The binder, a nanobody, covered an N-terminal strand and the neighbouring helices of a plasmid stabilization system protein from Archaeoglobaceae, a surface mixing hydrophobic and charged side chains. All structures and binding effects described here were computed, not measured in a laboratory.

Target sequence: MNEVLLHKRVVKFLDKLDKRRKESILKVLKSLENFPLIRADIKKIGNRTYRMRTGDLRIIFDYIKDEDKIFVKLVDFRGKVYKKM

Starting nanobody: QVQLQESGGGLVQAGGSLRLSCAASGNIDRGSSMGWYRQAPGKERELVASIAYFGFTNYADSVKGRFTISRDNAKNTVYLQMNSLKPEDTAVYYCAAANYTFISSRPPRESDFDYWGQGTQVTVSS

Folding the sequences together gives this model.
């Protein structure tokens, strides 16, 4: 099982959301404990860096395999929500 | 920059209770995880308890059911309520804080903590 750590900017992003949405996203992020043995839309985009897409979200994380560690660096909305604003 | 100040240590008889406090000053982020470590003479420093910003907690097996970690985010303060104290709980207790918050089931590693207090002595006499 991986250790899962959240960058400060991810915490700030989550704190702006209502409780229900925040808890839903936290469940998704916590599931990274089981990476790479999870079924999700995930693509390697750099040396240790991966992108997960789920619903209207993009999640960027580093996987440090030899330490069983996940650093979640960014969570943001993609597409329609950002364009309407 | 975060600075951590422990208080509440002292001498107590076995079976007694103490409450440790750790006040954080500076810009401690809402996202910081905090915890308590202890080190007895001649032993490695060990995790006692940790609490994440979103409420995830971890406890050492040796303190489960006796110790409770809690957090007051408004005061940037973490507490360790220690009940049913035993002589083997005698140690210097250190407050620690991390730049990141932990959301996993596994306990955090000591290397995950970025800031450390100077420690407060807890002595449990038999």
């Amino acid at each position: 099982m991986n250790e899962v750590l959240l960058h400060k900017r991810v915490v700030k992003f989550l704190d702006k959301l209502d409780k229900r949405r925040k808890e839903s996203i936290l469940k998704v992020l916590k599931s990274l404990e089981n990476f790479p043995l999870i079924r999700a839309d995930i693509k390697k985009i750099g040396n240790r860096t991966y992108r997960m897409r789920t619903g209207d979200l993009r999640i960027i994380f580093d996987y440090i395999k030899d330490e069983d560690k996940i650093f979640v660096k960014l969570v943001d909305f993609r597409g329609k929500v950002y364009k309407k604003m | 920059q975060v600075q951590l100040q422990e208080s509440g240590g002292g001498l107590v008889q076995a079976g007694g209770s103490l409450r440790l406090s750790c006040a954080a000053s500076g810009n401690i982020d809402r996202g910081s995880s905090m915890g308590w470590y202890r080190q007895a003479p001649g032993k490695e420093r060990e995790l006692v308890a940790s609490i994440a910003y979103f409420g995830f907690t971890n406890y050492a097996d040796s303190v489960k059911g006796r110790f409770t970690i809690s957090r007051d985010n408004a005061k940037n303060t973490v507490y360790l309520q220690m009940n049913s104290l035993k002589p083997e709980d005698t140690a210097v207790y250190y407050c620690a804080a991390a730049n990141y918050t932990f959301i996993s089931s596994r306990p955090p590693r000591e290397s995950d903590f970025d800031y450390w207090g100077q420690g407060t002595q807890v002595t449990v006499s038999s």

Numbering runs sequentially along each chain, not by an antibody scheme. Substituted residues belong to the binder, and the residues they touch belong to the target.

## Round 1: Y53R

In CDR2, Y53 lay against V11 and hydrogen-bonded to D15. After Y53R, the predicted affinity was higher, and this design became the current lead. Arginine kept the V11 contact and formed a salt bridge with D15, so charge pairing probably suited this helix better than a neutral hydrogen bond.

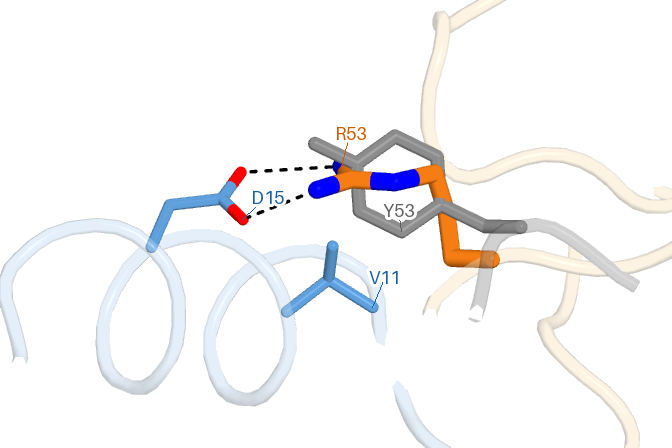
Y53R near V11 and D15, with the old side chain gray, the new one orange and target residues blue. Only one of the repeated predictions is pictured each time, with dashes for its possible hydrogen bonds; the text follows the consensus of the predictions, so the two can differ.

## Round 2: G31I/T101L

G31 in CDR1 grazed V11, while T101 in CDR3 rested on L6 and shared a backbone hydrogen bond with it. With G31I/T101L, the binder was expected to bind more tightly, and both were carried forward.

L101 kept those interactions and reached V11, while I31 only brushed K8. Binder D29 stopped packing against K8, and binder F56 against K30. Added hydrophobic burial by leucine is a plausible explanation, though neither substitution was tested alone.

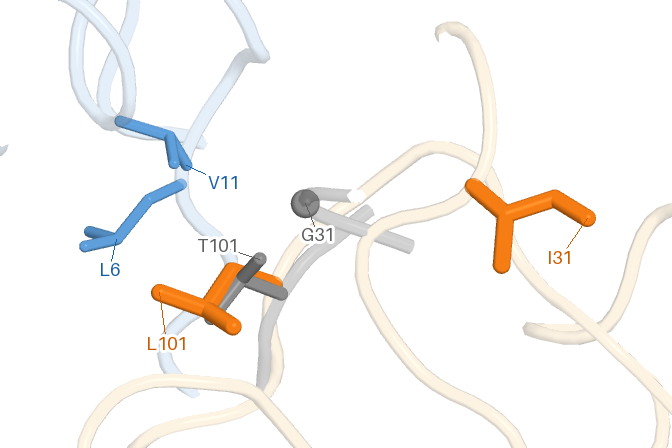
G31I/T101L with target L6 and V11.

## Round 3: S32L/Y100W

S32 in CDR1 skimmed K8 and V11, and Y100 in CDR3 lay against L5, L6, H7 and F71. The prediction classed S32L/Y100W as affinity-enhancing, and both joined the current lead.

L32 settled against K8 and W100 kept tyrosine's partners, while binder R53 slipped off V11. Either larger side chain may have covered more nonpolar surface.

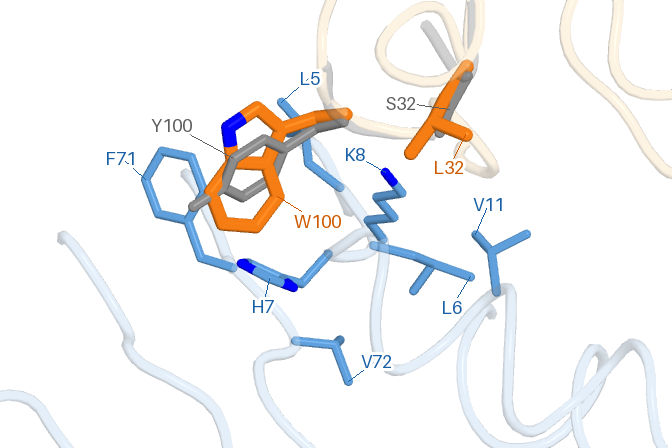
S32L/Y100W with target L5, L6, H7, K8, V11 and F71.

## Round 4: R53Y/F102I

R53 paired with D15, and F102 in CDR3 rested on L5. With R53Y/F102I installed, the design was predicted to be a far inferior binder.

Y53 regained V11 but offered D15 only a hydrogen bond, and I102 still touched L5. Nearby CDR3 contacts shifted, and binder R106 lost a salt bridge to D68. Both the missing charge and the smaller, branched side chain could have contributed.

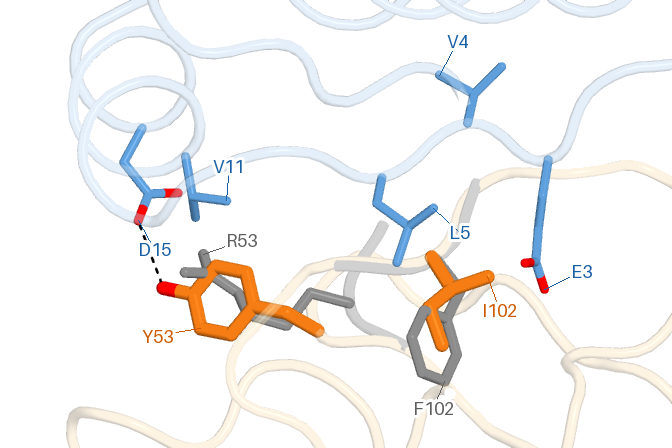
R53Y/F102I with target L5, V11 and D15.

## Round 5: R30S/S111D

R30 in CDR1 had no lasting target contact, and S111 in CDR3 only grazed K69. With R30S/S111D, the computed affinity stayed about where it was, and neither was kept.

S30 likewise found no partner. D111 formed a salt bridge with K69 but sat near the negative E67, so attraction and repulsion may have cancelled.

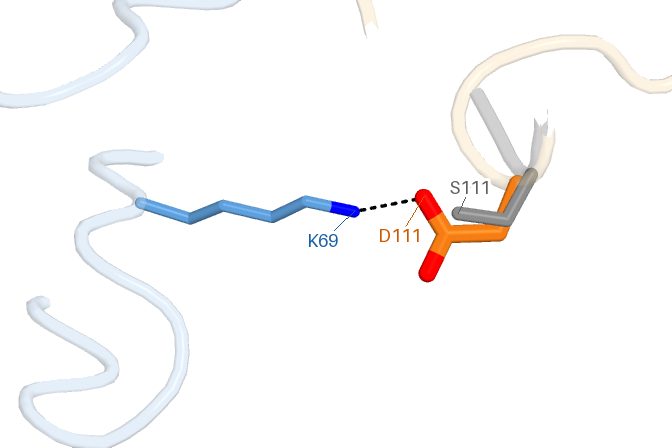
S111D beside target K69.

## Round 6: S111D

Here S111, with its faint K69 contact, was replaced alone. For this binder, S111D was predicted to be roughly binding-neutral, leaving the current lead in place. The same bridge and nearby like charge appeared, suggesting that R30S had concealed no benefit. A new salt bridge need not pay off among mixed charges.

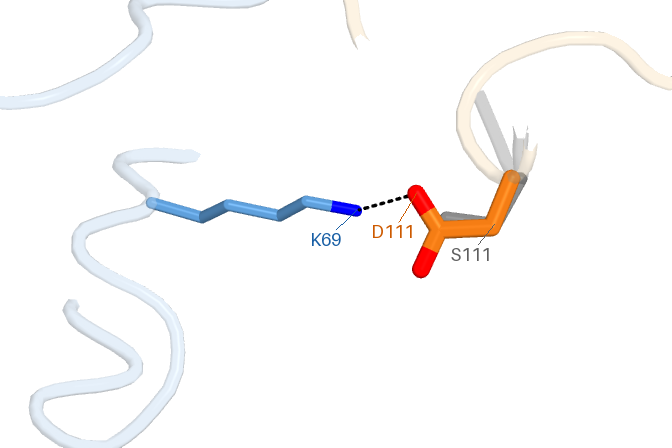
S111D alone, with target K69.

## Round 7: L32S/F56K

L32 leaned on K8, and F56 in CDR2 on L26. After L32S/F56K, the modelled affinity was much lower.

S32 merely brushed K8 and V11, K56 held no stable contact, and binder R106 lost its bridge to D68. Giving up two nonpolar contacts probably hurt, although their shares could not be separated.

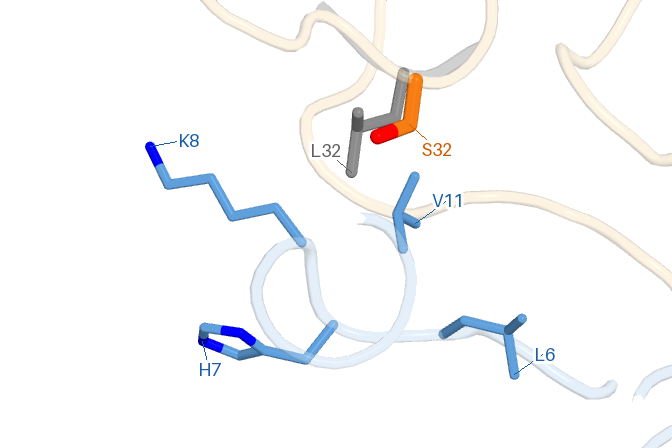
L32S with target L6, H7, K8 and V11.

## Round 8: F56V/L101I

F56 covered L26, while L101 touched L6 and V11 and bonded to the L6 backbone. With F56V/L101I, the binder was expected to bind far less tightly.

I101 preserved leucine's contacts, but V56 lost touch with the target, and the bridge from binder R106 to D68 again disappeared. Like the previous round, this suggested that L26 needs a large hydrophobic partner, though isoleucine's branching might also have mattered.

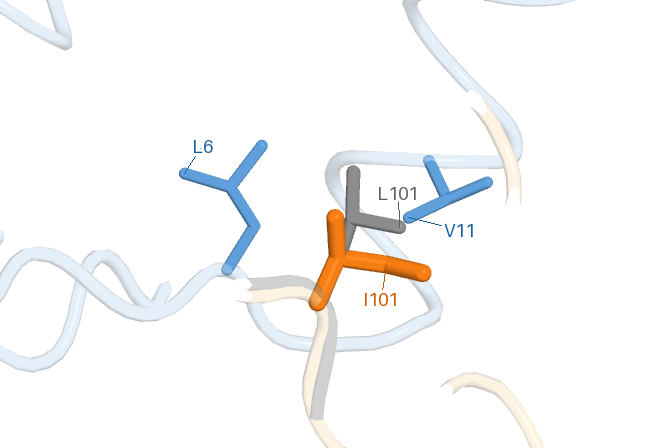
L101I with target L6 and V11.

## Round 9: D29E/R109V

D29 in CDR1 scarcely met K8. R109 in CDR3 lay against E3 and E67, forming a salt bridge with the first and a hydrogen bond to the backbone of the second, close to the positive K69. D29E/R109V was classed as approximately affinity-neutral in the prediction and was not adopted.

E29 remained marginal, V109 only skimmed E3 and K69, and binder S111 gained a hydrogen bond to K69. That bond and relief from repulsion may have offset arginine's lost interactions.

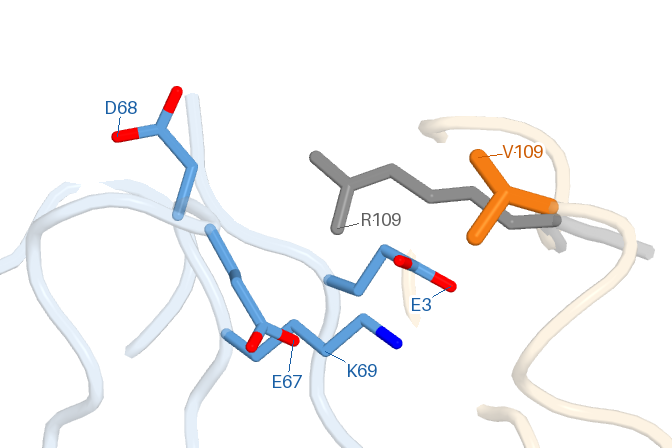
R109V with target E3, E67, D68 and K69.

## Round 10: L32E/W100E

L32 rested on K8, and W100 spanned L5, L6, H7 and F71. With L32E/W100E installed, the model indicated an inferior binder.

E32 touched V11 instead of pairing with K8, and E100 lost H7. Both carboxylates thus faced hydrophobic residues, which probably could not repay the cost of shedding water.

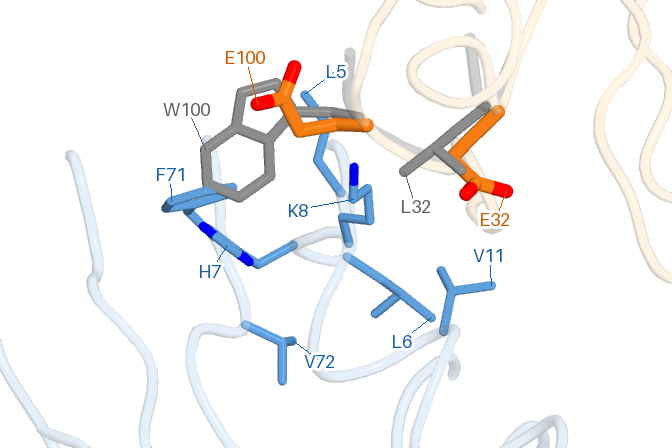
L32E/W100E with target L5, L6, H7, K8, V11 and F71.

## Round 11: I103T/P108G

In CDR3, I103 nestled among V4, L6, L29 and K30 and bonded to the V4 backbone, while P108 grazed E3. With I103T/P108G, the predicted affinity fell sharply.

T103 added a hydrogen bond to the V4 backbone but packed only against L6, and G108 stayed peripheral. Binder S104 lost its hold on V4, and binder S105 its bond to K30. Threonine likely underfilled a hydrophobic site, and glycine may have loosened the loop.

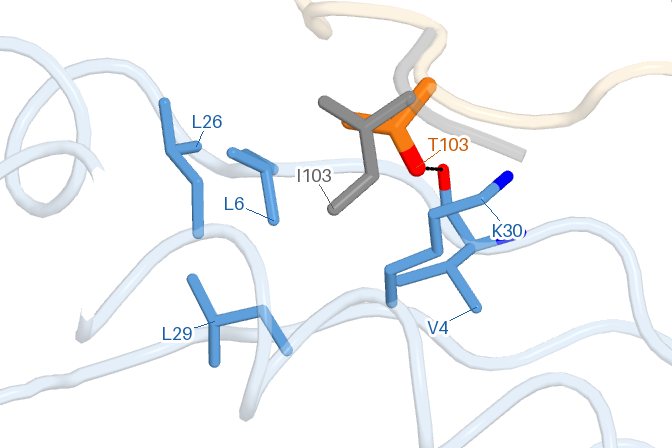
I103T with target V4, L6, L29 and K30.

## Round 12: R53L/D112N

R53 paired with D15. D112 in CDR3 touched L5 and formed a salt bridge with K69, near the like-charged E3. For this binder, R53L/D112N was predicted to hinder binding.

L53 barely reached V11, while N112 kept L5 and hydrogen-bonded to E3 and K69. Losing two salt bridges apparently outweighed the new bonds.

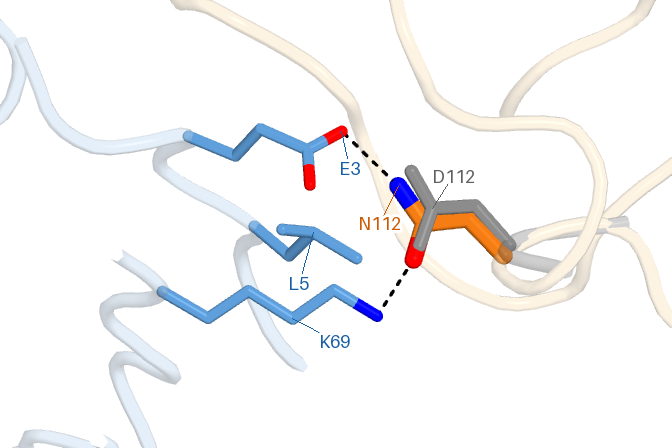
D112N with target E3, L5 and K69.

## Round 13: F102Q/R109H

F102 lay on L5, and R109 engaged E3 and E67. After F102Q/R109H, the computed affinity was much lower.

Q102 still touched L5 and hydrogen-bonded to E3, while H109 bonded to E3 only through its own backbone. Since losing R109 was tolerated in round 9, the missing phenyl ring was the likelier cause, though histidine could have carried its own penalty.

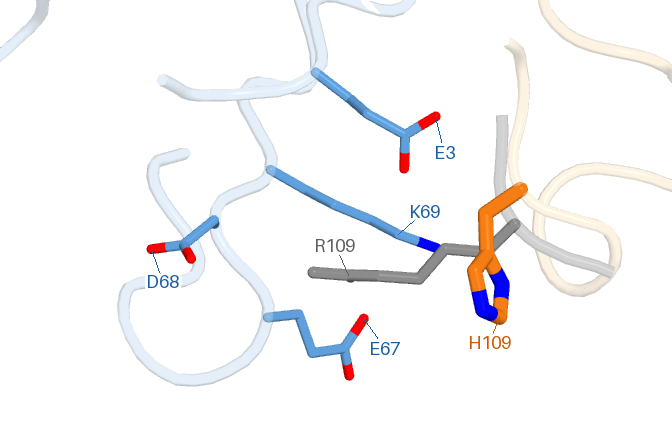
R109H with target E3, E67, D68 and K69.

## Round 14: R53Y/F54L

R53 bridged to D15, and its neighbour F54 sat among V11, L14, K22 and L26. With R53Y/F54L, the binder was expected to bind less tightly.

Y53 touched V11 and hydrogen-bonded to D15, while L54 retained only L26. Leucine seemed too small for this site, but the lost salt bridge could also explain the decline.

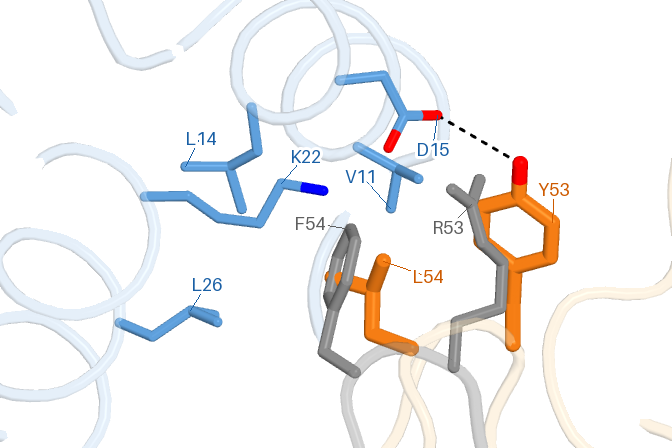
R53Y/F54L with target V11, L14, D15, K22 and L26.

## Round 15: R53Y/W100Y

R53 paired with D15, and W100 covered L5, L6, H7 and F71. The prediction classed R53Y/W100Y, a double reversion, as affinity-reducing.

Y100 kept all of tryptophan's partners, while Y53 exchanged the salt bridge for a hydrogen bond and packing against V11 and D15. The contacts therefore pointed more toward position 53.

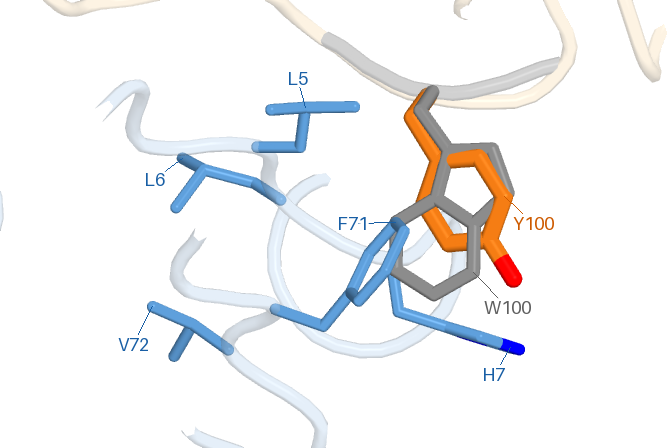
W100Y with target L5, L6, H7 and F71.

## Round 16: R53Y

R53, the salt-bridge partner of D15, was reverted alone. With R53Y installed, the design was predicted to be an inferior binder.

Tyrosine again lay against V11 and D15 and hydrogen-bonded to the latter, supporting the value of the charge. This substitution alone could account for the declines in rounds 14 and 15, while the larger drop in round 4 implicated F102I as well.

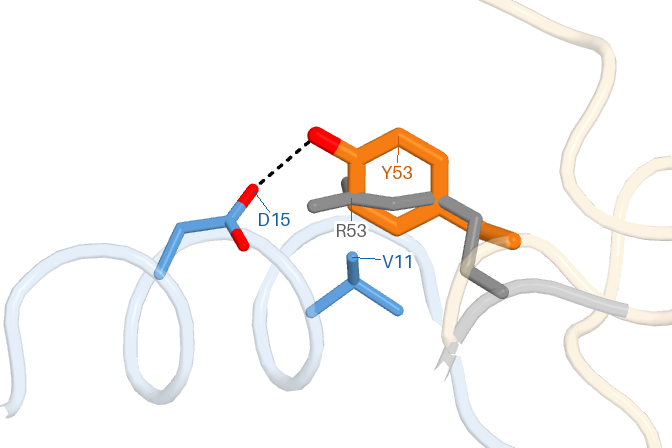
R53Y with target V11 and D15.

## The resulting design

The best design came from round 3 and carried G31I/S32L/Y53R/Y100W/T101L. It was predicted to bind far better than the starting nanobody, with a confidently modelled interface.

Final nanobody: QVQLQESGGGLVQAGGSLRLSCAASGNIDRILSMGWYRQAPGKERELVASIARFGFTNYADSVKGRFTISRDNAKNTVYLQMNSLKPEDTAVYYCAAANWLFISSRPPRESDFDYWGQGTQVTVSS

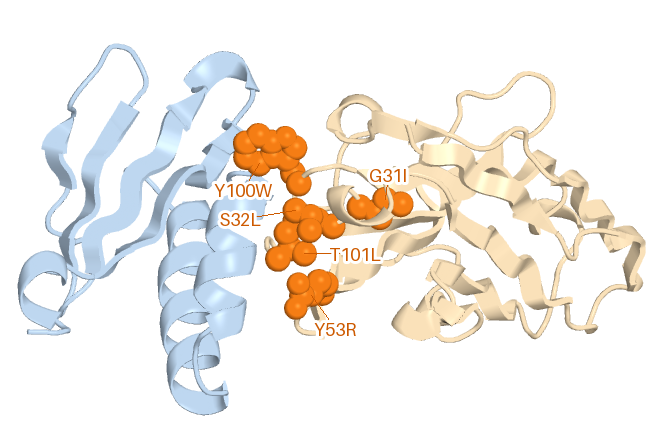
The final complex, with the target pale blue, the binder pale orange and side chains that differ from the start as orange spheres.

The predictions favor a CDR3 that pairs with the target's N-terminal strand, through backbone bonds from binder positions 101 and 103 to L6 and V4, surrounded by hydrophobic side chains. That means an aromatic at 100 over H7 and F71, leucine at 101 reaching V11, phenylalanine at 102 on L5, and isoleucine at 103 against L29 and K30. Along the helices, they favor arginine at 53 for D15, leucine at 32 against K8, and phenylalanines at 54 and 56 around L26.

Only the preference at 53 was isolated, and the others rest on paired substitutions and modelled contacts. The predictions argue against removing that positive charge, shrinking the hydrophobic side chains or making them polar. Adding a salt bridge in the mixed-charge patch around the target's E67 and K69 brought no computed gain.